The target is tropinone reductase from flowering plants (Mesangiospermae), possibly just one domain of it: MDGFSKDKRWNLQGMTALVTGGTKGIGYAIVEELAGLGARVHTCSRTITELNDCLLEWKAKGFRVTGSVCDVSNQAQREKLLNAVSSEFNGKLNVLIFQS

The starting binder is an antibody Fv with heavy (HC) and light (LC) chains: VH: DVQLQESGPSLVKPSQTLSLTCSVTGDSISGGGWSWIRKFPGNRLEYMGYVFNEEYTYYNPSLKSRISITRDTSKNQYYLDLNSVTTEDTATYYCANGSGQYWGQGTLVTVSA VL: DIVLTQSPATLSVTPGNSVSLSCRASQSSDGEVHWYQQKSHESPRLLIKFDSQRMSGIPSRFSGSGSGTDFTLSINSVETEDFGMYFCQQDTVDSVTFGGGTKLEIK

In silico complex, binder last:
């Protein structure tokens, strides 16, 4: 119904994003908005259950979202996350949103 | 609908590697995490681990030196390898998605000489 | 590592009565547990996620509660199809563990 408004002004097709902490709160809203506008989004959560639960919901909505289980307060885990995301997006990460 | 099916040997000798395959239909395995769980005689469950990709895995510390969980997205399959098995590894092995909403039927693996 | 202790190990109940199944964590983690049912010759079935969120299709007689280290699965007016094993599970970045289970059986 109101998808024409999104199609007319804002389209993120071809954009890639990493949103940390995207399974709750503000992070969740950011993932929904970016993916709803056509971006490929990678997100993370501290638990496998919460992450997969959200990924199933987003898949059902037709969103292109992938995820990792990651404690972003841990430096080694952050570095591993960024390397994996860079590889996933073939070195092209357009947006990084660090939400803890 | 998402369906998972375990396949592999039902009998493995001690000291060998137990190798199982989970075939997934109805969804791509590349977008989420995928788990292995086993049930021992006596109805105790043990979470063995999960994989998102080769860089993001979790292994139960009690199994960490013996377990490997990998995937092949082109076949839409993921795998369990458990090295150096003993009779204590006799169990029904399940694959499941990472949130525990979808499970395979389970496959009994007996470790015996 | 986080140990989940379920009690009692076996719970005998007459259909129509209500029961509570206990799950206690050895330390507080994210404070959330998940509950599974497993009947004979079936795969585990997720009943409750995140302490109290009932899965679609699970009867309203099942409910979960608790926080910190003490969690409870309640079954109001047990029916004959409810008999079987019940497991709690927790997950964090570093640990995913199941409790030892409670067998619910007919009295």
């Amino acid at each position: 119904m109101d998808g024409f408004s999104k199609d007319k002004r804002w389209n993120l097709q071809g954009m890639t994003a990493l949103v940390t902490g995207g399974t709750k709160g503000i992070g969740y809203a950011i993932v929904e908005e970016l993916a709803g506008l056509g971006a490929r989004v990678h997100t993370c959560s501290r638990t496998i259950t919460e992450l997969n639960d959200c990924l199933l919901e987003w898949k059902a909505k037709g969103f292109r979202v992938t995820g990792s289980v990651c404690d972003v307060s841990n430096q080694a885990q952050r570095e591993k996350l960024l390397n994996a995301v860079s590889s996933e997006f073939n070195g092209k990460l357009n947006v990084l949103i660090f939400q803890s | 609908d998402v369906q998972l099916q375990e396949s592999g040997p039902s009998l493995v000798k001690p000291s060998q590697t137990l190798s199982l395959t989970c075939s997934v239909t109805g969804d791509s395995i590349s977008g989420g995490g995928w788990s292995w769980i086993r049930k021992f005689p006596g109805n105790r469950l043990e979470y063995m681990g999960y994989v998102f990709n080769e860089e993001y895995t979790y292994y139960n510390p009690s199994l960490k030196s013996r377990i490997s969980i990998t995937r092949d997205t082109s076949k839409n399959q993921y795998y369990l390898d458990l090295n150096s098995v003993t009779t204590e590894d006799t169990a029904t092995y399940y694959c499941a998605n990472g949130s525990g909403q979808y499970w395979g039927q389970g496959t009994l693996v007996t470790v015996s000489a | 590592d986080i140990v989940l202790t379920q009690s009692p190990a076996t719970l005998s109940v007459t259909p129509g009565n209500s029961v509570s199944l206990s799950c206690r964590a050895s330390q507080s983690s994210d404070g959330e547990v998940h509950w599974y049912q497993q009947k004979s010759h079936e795969s585990p079935r997720l009943l409750i996620k995140f302490d109290s969120q009932r899965m679609s299709g699970i009867p309203s007689r099942f409910s979960g509660s608790g926080s910190g280290t003490d969690f409870t699965l309640s079954i109001n007016s047990v029916e004959t199809e409810d008999f079987g094993m019940y497991f709690c599970q927790q997950d964090t970045v570093d640990s995913v563990t199941f409790g030892g289970g409670t067998k619910l059986e007919i009295k």

Binder residues always carry HC or LC here, numbered sequentially along each chain, and unlabelled residues are the target's. The site centres on a helix bearing Ile48, Thr49, Asn52, Asp53 and Lys59, along with Val69 on a strand and a second helix around Lys80. Every structure and binding outcome below is a computational prediction, with nothing measured.

## Variant 1: CDR-H2, L1 and L3

What happens with HC p.Phe52Asn / LC p.His34Val / LC p.Asp91Met?

Result: It ranks far worse than the start, and no reliable complex emerges. HC Phe52 had packed against Ile48, Leu51 and Val69, LC His34 against Thr49, and LC Asp91 had hydrogen-bonded to Ile48 and Thr49. With all these changed together, the blame cannot be divided.

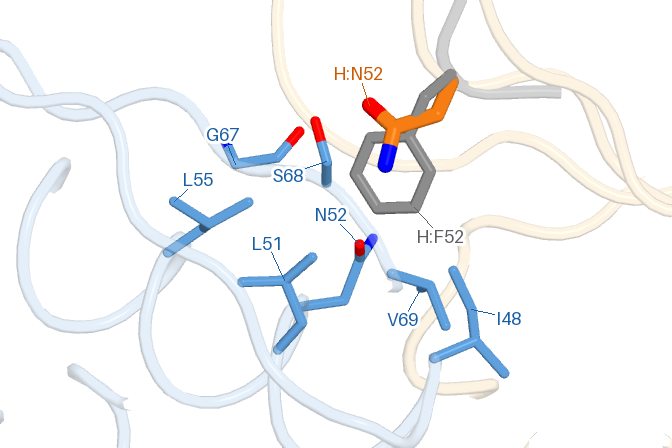
HC p.Phe52Asn overlaid on the earlier pose near Ile48, Leu51 and Val69, with the old side chain gray, the new one orange and target residues blue. Throughout, dashed lines are the polar contacts of just the one model drawn; only those that persist from model to model count as bonds in the text.

## Variant 2: CDR-H2 and H3

How does HC p.Phe52Arg / HC p.Asn97Pro fare?

Result: It is far inferior by the score, and its placement is uncertain. Arginine brings charge to a hydrophobic patch, while proline constrains the backbone where HC Asn97 only grazed Asn52 and Leu56. Either could be responsible.

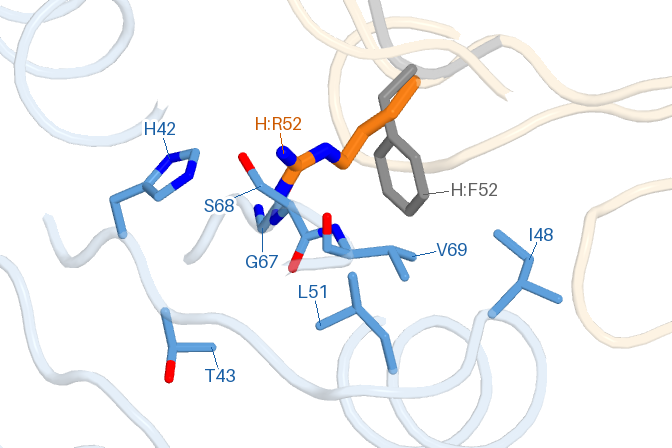
HC p.Phe52Arg overlaid on the earlier pose, beside Ile48, Leu51 and Val69.

## Variant 3: HC position 56

What does HC p.Tyr56Ser do in CDR-H2?

Result: It is predicted to improve binding and becomes the running best. The tyrosine lay against Ser68, Lys80 and Ala84 and hydrogen-bonded to the target backbone, whereas serine just brushes Val69. However, HC Phe52 now reaches Leu55, and HC Ser99 reaches Thr49 and Asp53. Removing the ring may let the binder settle closer to the central helix.

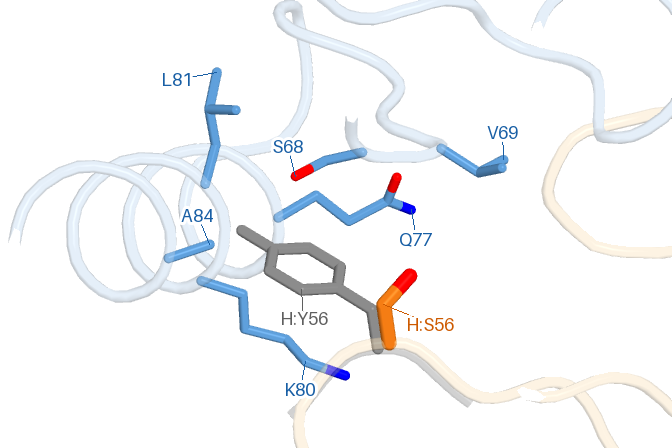
HC p.Tyr56Ser with Ser68, Val69, Lys80 and Ala84.

## Variant 4: HC position 98

What comes of HC p.Gly98Thr in CDR-H3?

Result: The variant ranks worse. Threonine packs against Ile48 and Asn52, which glycine hardly reached, and hydrogen-bonds to Asn52. Meanwhile, HC Ser99 stops packing against Asp53 and LC Asp91 loses a hydrogen bond to Thr49. The branched side chain seems to gain contacts at its neighbours' expense.

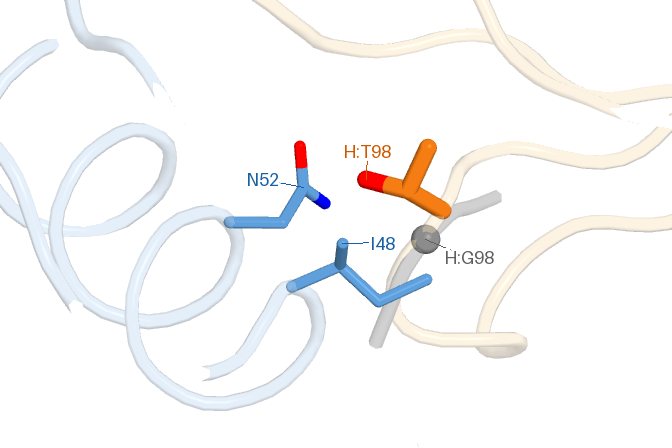
HC p.Gly98Thr beside Ile48 and Asn52.

## Variant 5: CDR-H3 and L3

Where does HC p.Ser99His / LC p.Asp91Met land?

Result: It is computed to be highly unfavorable, without a dependable binding mode. HC Ser99 fitted against Thr49, Asn52 and Asp53, where a ring may be too bulky. Methionine also cannot reproduce the hydrogen bonds of LC Asp91.

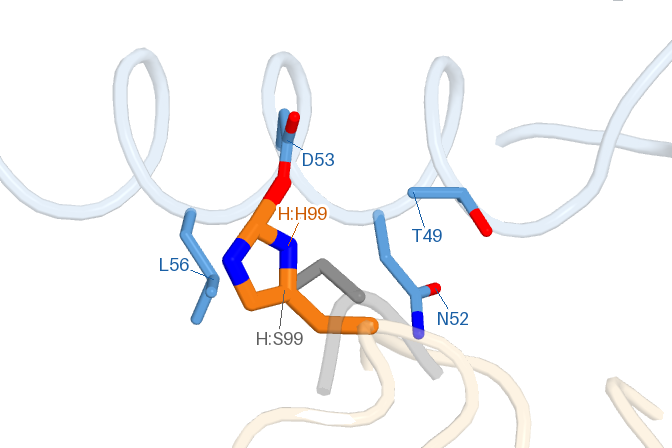
HC p.Ser99His with Thr49, Asn52, Asp53 and Leu56.

## Variant 6: the three HC loops

What about HC p.Gly33Asn / HC p.Tyr50Leu / HC p.Gly98Lys?

Result: This ranks far below the running best and yields no trustworthy arrangement. HC Gly33 had a backbone hydrogen bond to Asn52, HC Gly98 sat near that residue, and HC Tyr50 covered Ile48 and Val69. Replacing both glycines plausibly crowds the helix.

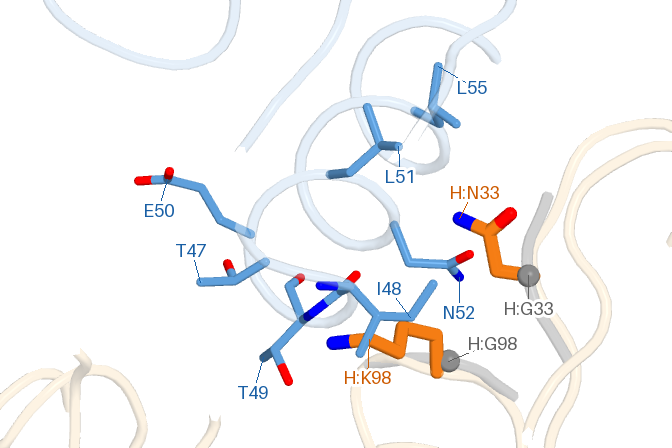
HC p.Gly33Asn and HC p.Gly98Lys overlaid on the earlier pose, near Ile48, Thr49 and Asn52.

## Variant 7: CDR-H2, H3 and L3

What is the effect of HC p.Phe52Tyr / HC p.Gly98Ile / LC p.Asp91Gly?

Result: The combination is predicted to impair binding. HC Tyr52 adds hydrogen bonds to the helix backbone, and HC Ile98 packs against Ile48 and Asn52. But LC Gly91 gives up the aspartate's hydrogen bonds, and HC Ser99 loses its packing against Thr49 and Asp53. These losses may outweigh the gains.

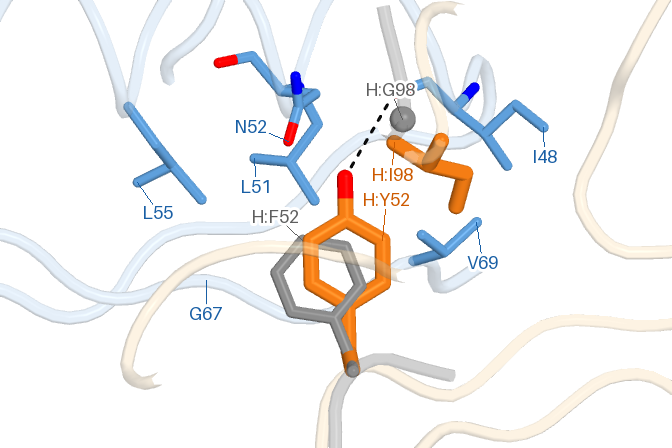
HC p.Phe52Tyr and HC p.Gly98Ile among Ile48, Leu51, Asn52 and Val69.

## Variant 8: HC position 50

How does HC p.Tyr50Leu in CDR-H2 do alone?

Result: It ranks about level, so the running best stays. Leucine keeps the contact with Ile48 but loses Val69, and framework residue HC Tyr47 now also meets Ile48. The ring at HC position 50 appears dispensable, making this mutation an unlikely sole cause of variant 6's drop.

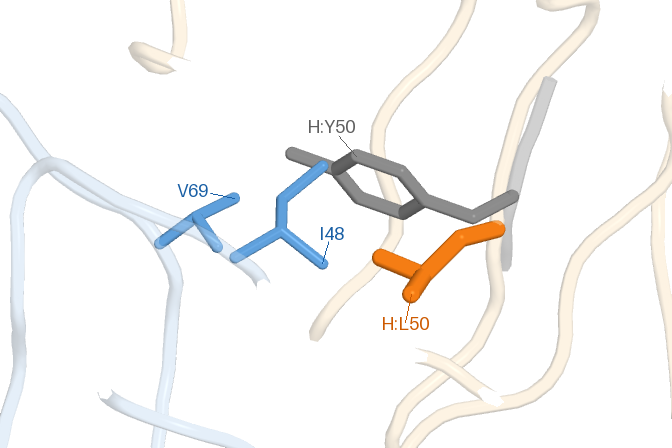
HC p.Tyr50Leu beside Ile48 and Val69.

## Variant 9: CDR-H1 and H3

What follows from HC p.Ser30Glu / HC p.Gly32Leu / HC p.Gly98Ala?

Result: The variant is superior by the score, and all three mutations are carried forward. Each original residue made only glancing contact. Now HC Glu30 forms a backbone hydrogen bond with Lys59, HC Leu32 lies across Leu55, Leu56 and Lys59, and HC Ala98 meets Ile48 and Asn52. Leucine suits that hydrophobic helix face, and alanine may fill space without crowding, though no mutation earns individual credit.

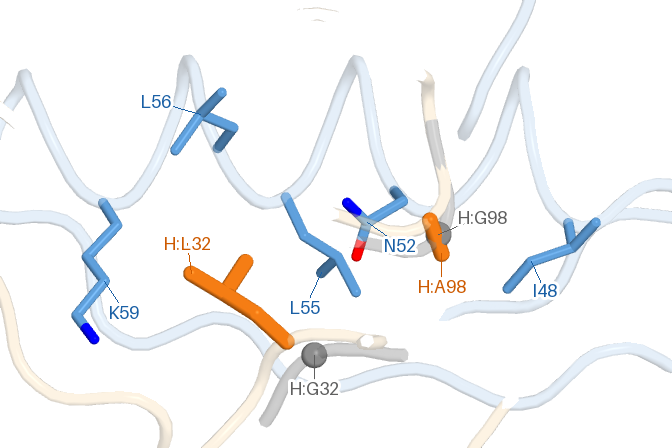
HC p.Gly32Leu and HC p.Gly98Ala along Ile48, Asn52, Leu55, Leu56 and Lys59.

## Variant 10: HC 52, HC 99 and LC 91

How does HC p.Phe52Ser / HC p.Ser99Gln / LC p.Asp91Gly compare?

Result: It is computed to be unfavorable. HC Gln99 hydrogen-bonds to Asp53 and the Asn52 backbone, but HC Ser52 abandons the packing against Ile48, Leu51 and Leu55, and LC Gly91 loses the bonds to Ile48 and Thr49. The new polar contacts probably cannot repay those losses.

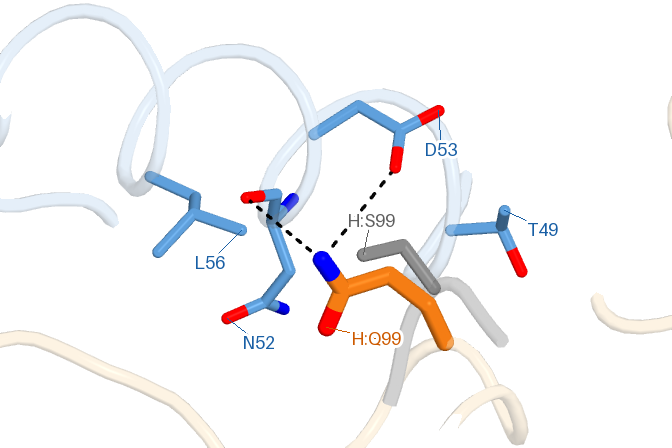
HC p.Ser99Gln with Thr49, Asn52 and Asp53.

## Variant 11: CDR-H2, L2 and L3

What does HC p.Tyr50Val / LC p.Phe50Lys / LC p.Val93Asp bring?

Result: The ranking hardly moves, and nothing is kept. HC Val50 still touches Ile48. LC Lys50 trades packing against Thr49 and Glu50 for a salt bridge with Asp53. LC Asp93 pairs with Arg46, but loses valine's backbone hydrogen bond there and sits near the like-charged Asp71. Gains and costs may cancel.

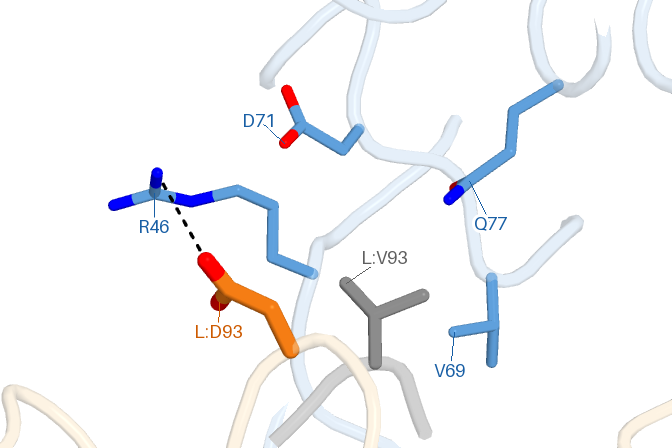
LC p.Val93Asp with Arg46, Val69 and Asp71.

## Variant 12: CDR-H1 and L3

How does HC p.Asp27Gln / HC p.Gly31Val / LC p.Asp91Met turn out?

Result: Predicted binding is essentially unchanged, and the running best stands. HC Gln27 loses the salt bridge with Lys59, HC Val31 picks up Thr66, and LC Met91 keeps packing against Ile48 without the hydrogen bonds. New packing may compensate. Since methionine is tolerated here, it seems unlikely to explain variants 1 and 5 by itself.

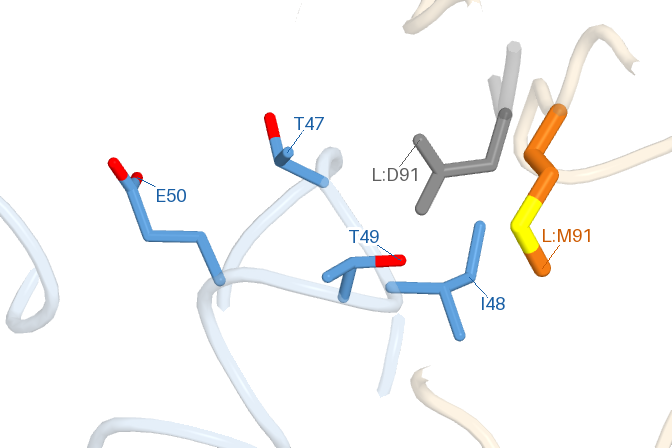
LC p.Asp91Met near Thr47, Ile48 and Thr49.

## Variant 13: CDR-H2 and L1

What happens with HC p.Tyr50Ser / LC p.Glu32Asp?

Result: The pair ranks better and joins the running best. HC Ser50 largely withdraws from Ile48, while HC Tyr47 moves onto it and HC Phe52 gains Val69. LC Glu32 had sat near the like-charged Glu50, whereas the shorter aspartate only skims Thr47. Extra room, reduced repulsion or both could explain the gain.

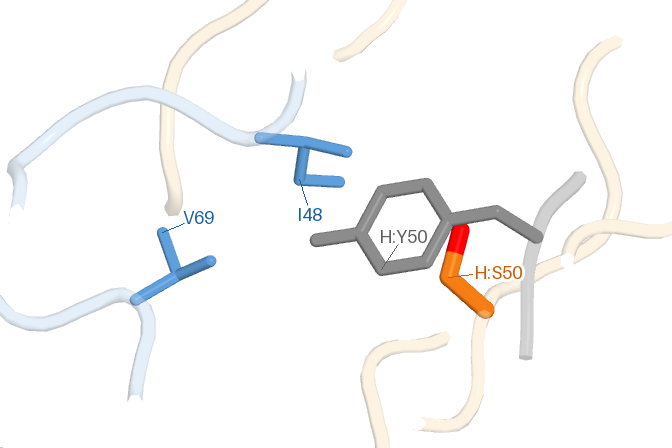
HC p.Tyr50Ser beside Ile48 and Val69.

## Variant 14: HC 50, LC 33 and LC 91

Where does HC p.Ser50Tyr / LC p.Val33Leu / LC p.Asp91Glu rank?

Result: It is inferior by the score. The restored HC Tyr50 covers Ile48 and Val69, but HC Tyr47 loses Ile48, and HC Phe52 and HC Tyr58 lose contacts with Val69. LC Glu91 preserves the aspartate's hydrogen bonds, and LC position 33 stays out of steady contact. The returning ring may displace its neighbours.

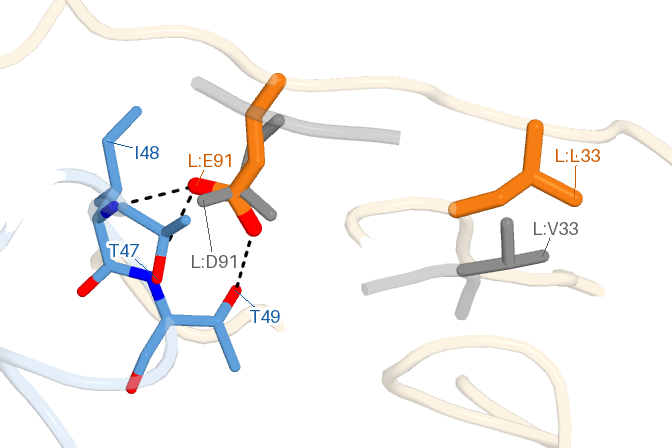
LC p.Asp91Glu and LC p.Val33Leu, shown with Thr47, Ile48 and Thr49.

## Variant 15: HC 50 and LC 91

And HC p.Ser50Tyr / LC p.Asp91Glu by themselves?

Result: This pair is also predicted to impair binding, so the drop does not require LC Leu33. HC Tyr50 again takes Ile48 as HC Tyr47 loses it, and LC Glu91 holds Thr49 but loses the Ile48 backbone bond. Added bulk at either position could be the cause.

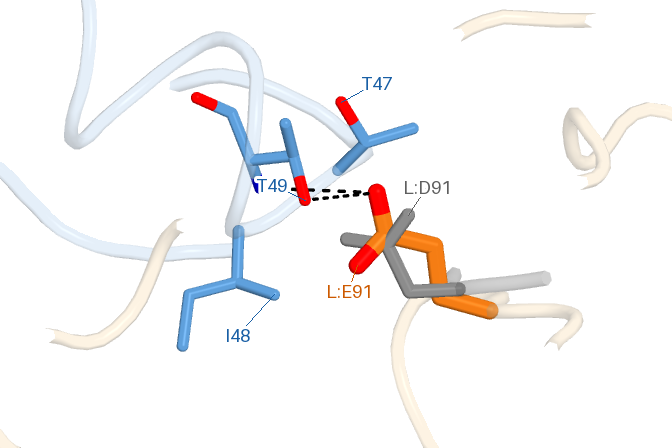
LC p.Asp91Glu with Thr47, Ile48 and Thr49.

## Variant 16: HC 30 and HC 99

What is the outcome of HC p.Glu30Leu / HC p.Ser99Arg?

Result: It ranks far worse. HC Leu30 loses the backbone hydrogen bond with Lys59. HC Arg99 forms a salt bridge with Asp53 but gives up serine's close fit against Thr49 and Asn52, and CDR-H2 loses hydrogen bonds to Ser68 and Lys80. The long side chain may push the interface out of position.

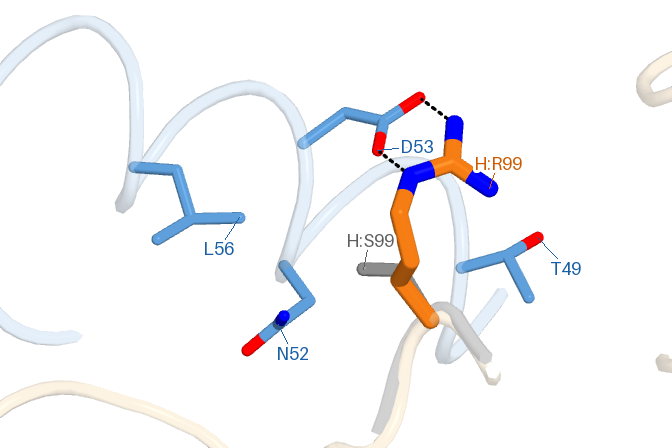
HC p.Ser99Arg with Thr49, Asn52 and Asp53.

## The final design

Variant 13 is the overall best, ranking far above the start with a confidently predicted interface. It carries HC p.Ser30Glu / HC p.Gly32Leu / HC p.Tyr50Ser / HC p.Tyr56Ser / HC p.Gly98Ala / LC p.Glu32Asp.

Its sequence is: VH: DVQLQESGPSLVKPSQTLSLTCSVTGDSIEGLGWSWIRKFPGNRLEYMGSVFNEESTYYNPSLKSRISITRDTSKNQYYLDLNSVTTEDTATYYCANASGQYWGQGTLVTVSA VL: DIVLTQSPATLSVTPGNSVSLSCRASQSSDGDVHWYQQKSHESPRLLIKFDSQRMSGIPSRFSGSGSGTDFTLSINSVETEDFGMYFCQQDTVDSVTFGGGTKLEIK

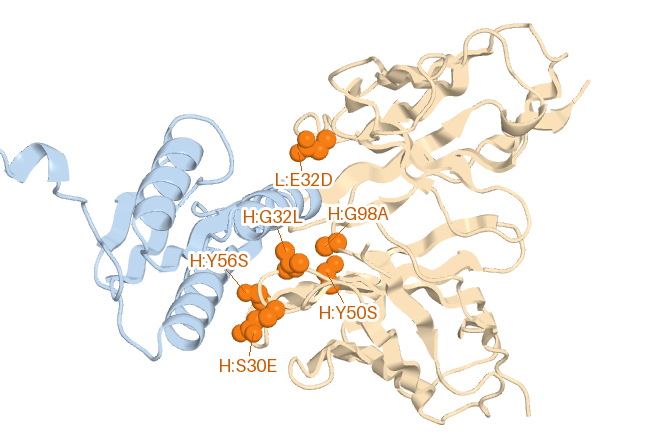
The final complex, with the target pale blue, the binder pale orange and side chains that differ from the start as orange spheres.

## What this target wants

The predictions favor hydrophobic cover along the central helix: phenylalanine at HC 52 against Ile48, Leu51, Leu55 and Val69, and leucine at HC 32 against Leu55, Leu56 and Lys59. Every variant replacing HC Phe52 ranks worse, though each has other mutations too.

Near Asn52 they favor small residues: glycine at HC 33, alanine or glycine at HC 98, and serine at HC 99. Serine is also favored at HC 56, the only gain traced to a single mutation, and features at HC 50.

Polar contacts complete the modelled interface, with LC Asp91 hydrogen-bonding to Ile48 and Thr49, LC Lys49 pairing with Asp53, and HC Asp27 with Lys59. Both aspartates can be replaced without a net loss in at least one combination.

The predictions argue against bulk at HC 98 and HC 99, tyrosine at HC 56 and, less certainly, tyrosine at HC 50 or a long acidic side chain near Glu50. On this surface, a new contact appears to help only if the neighbouring residues keep their fit.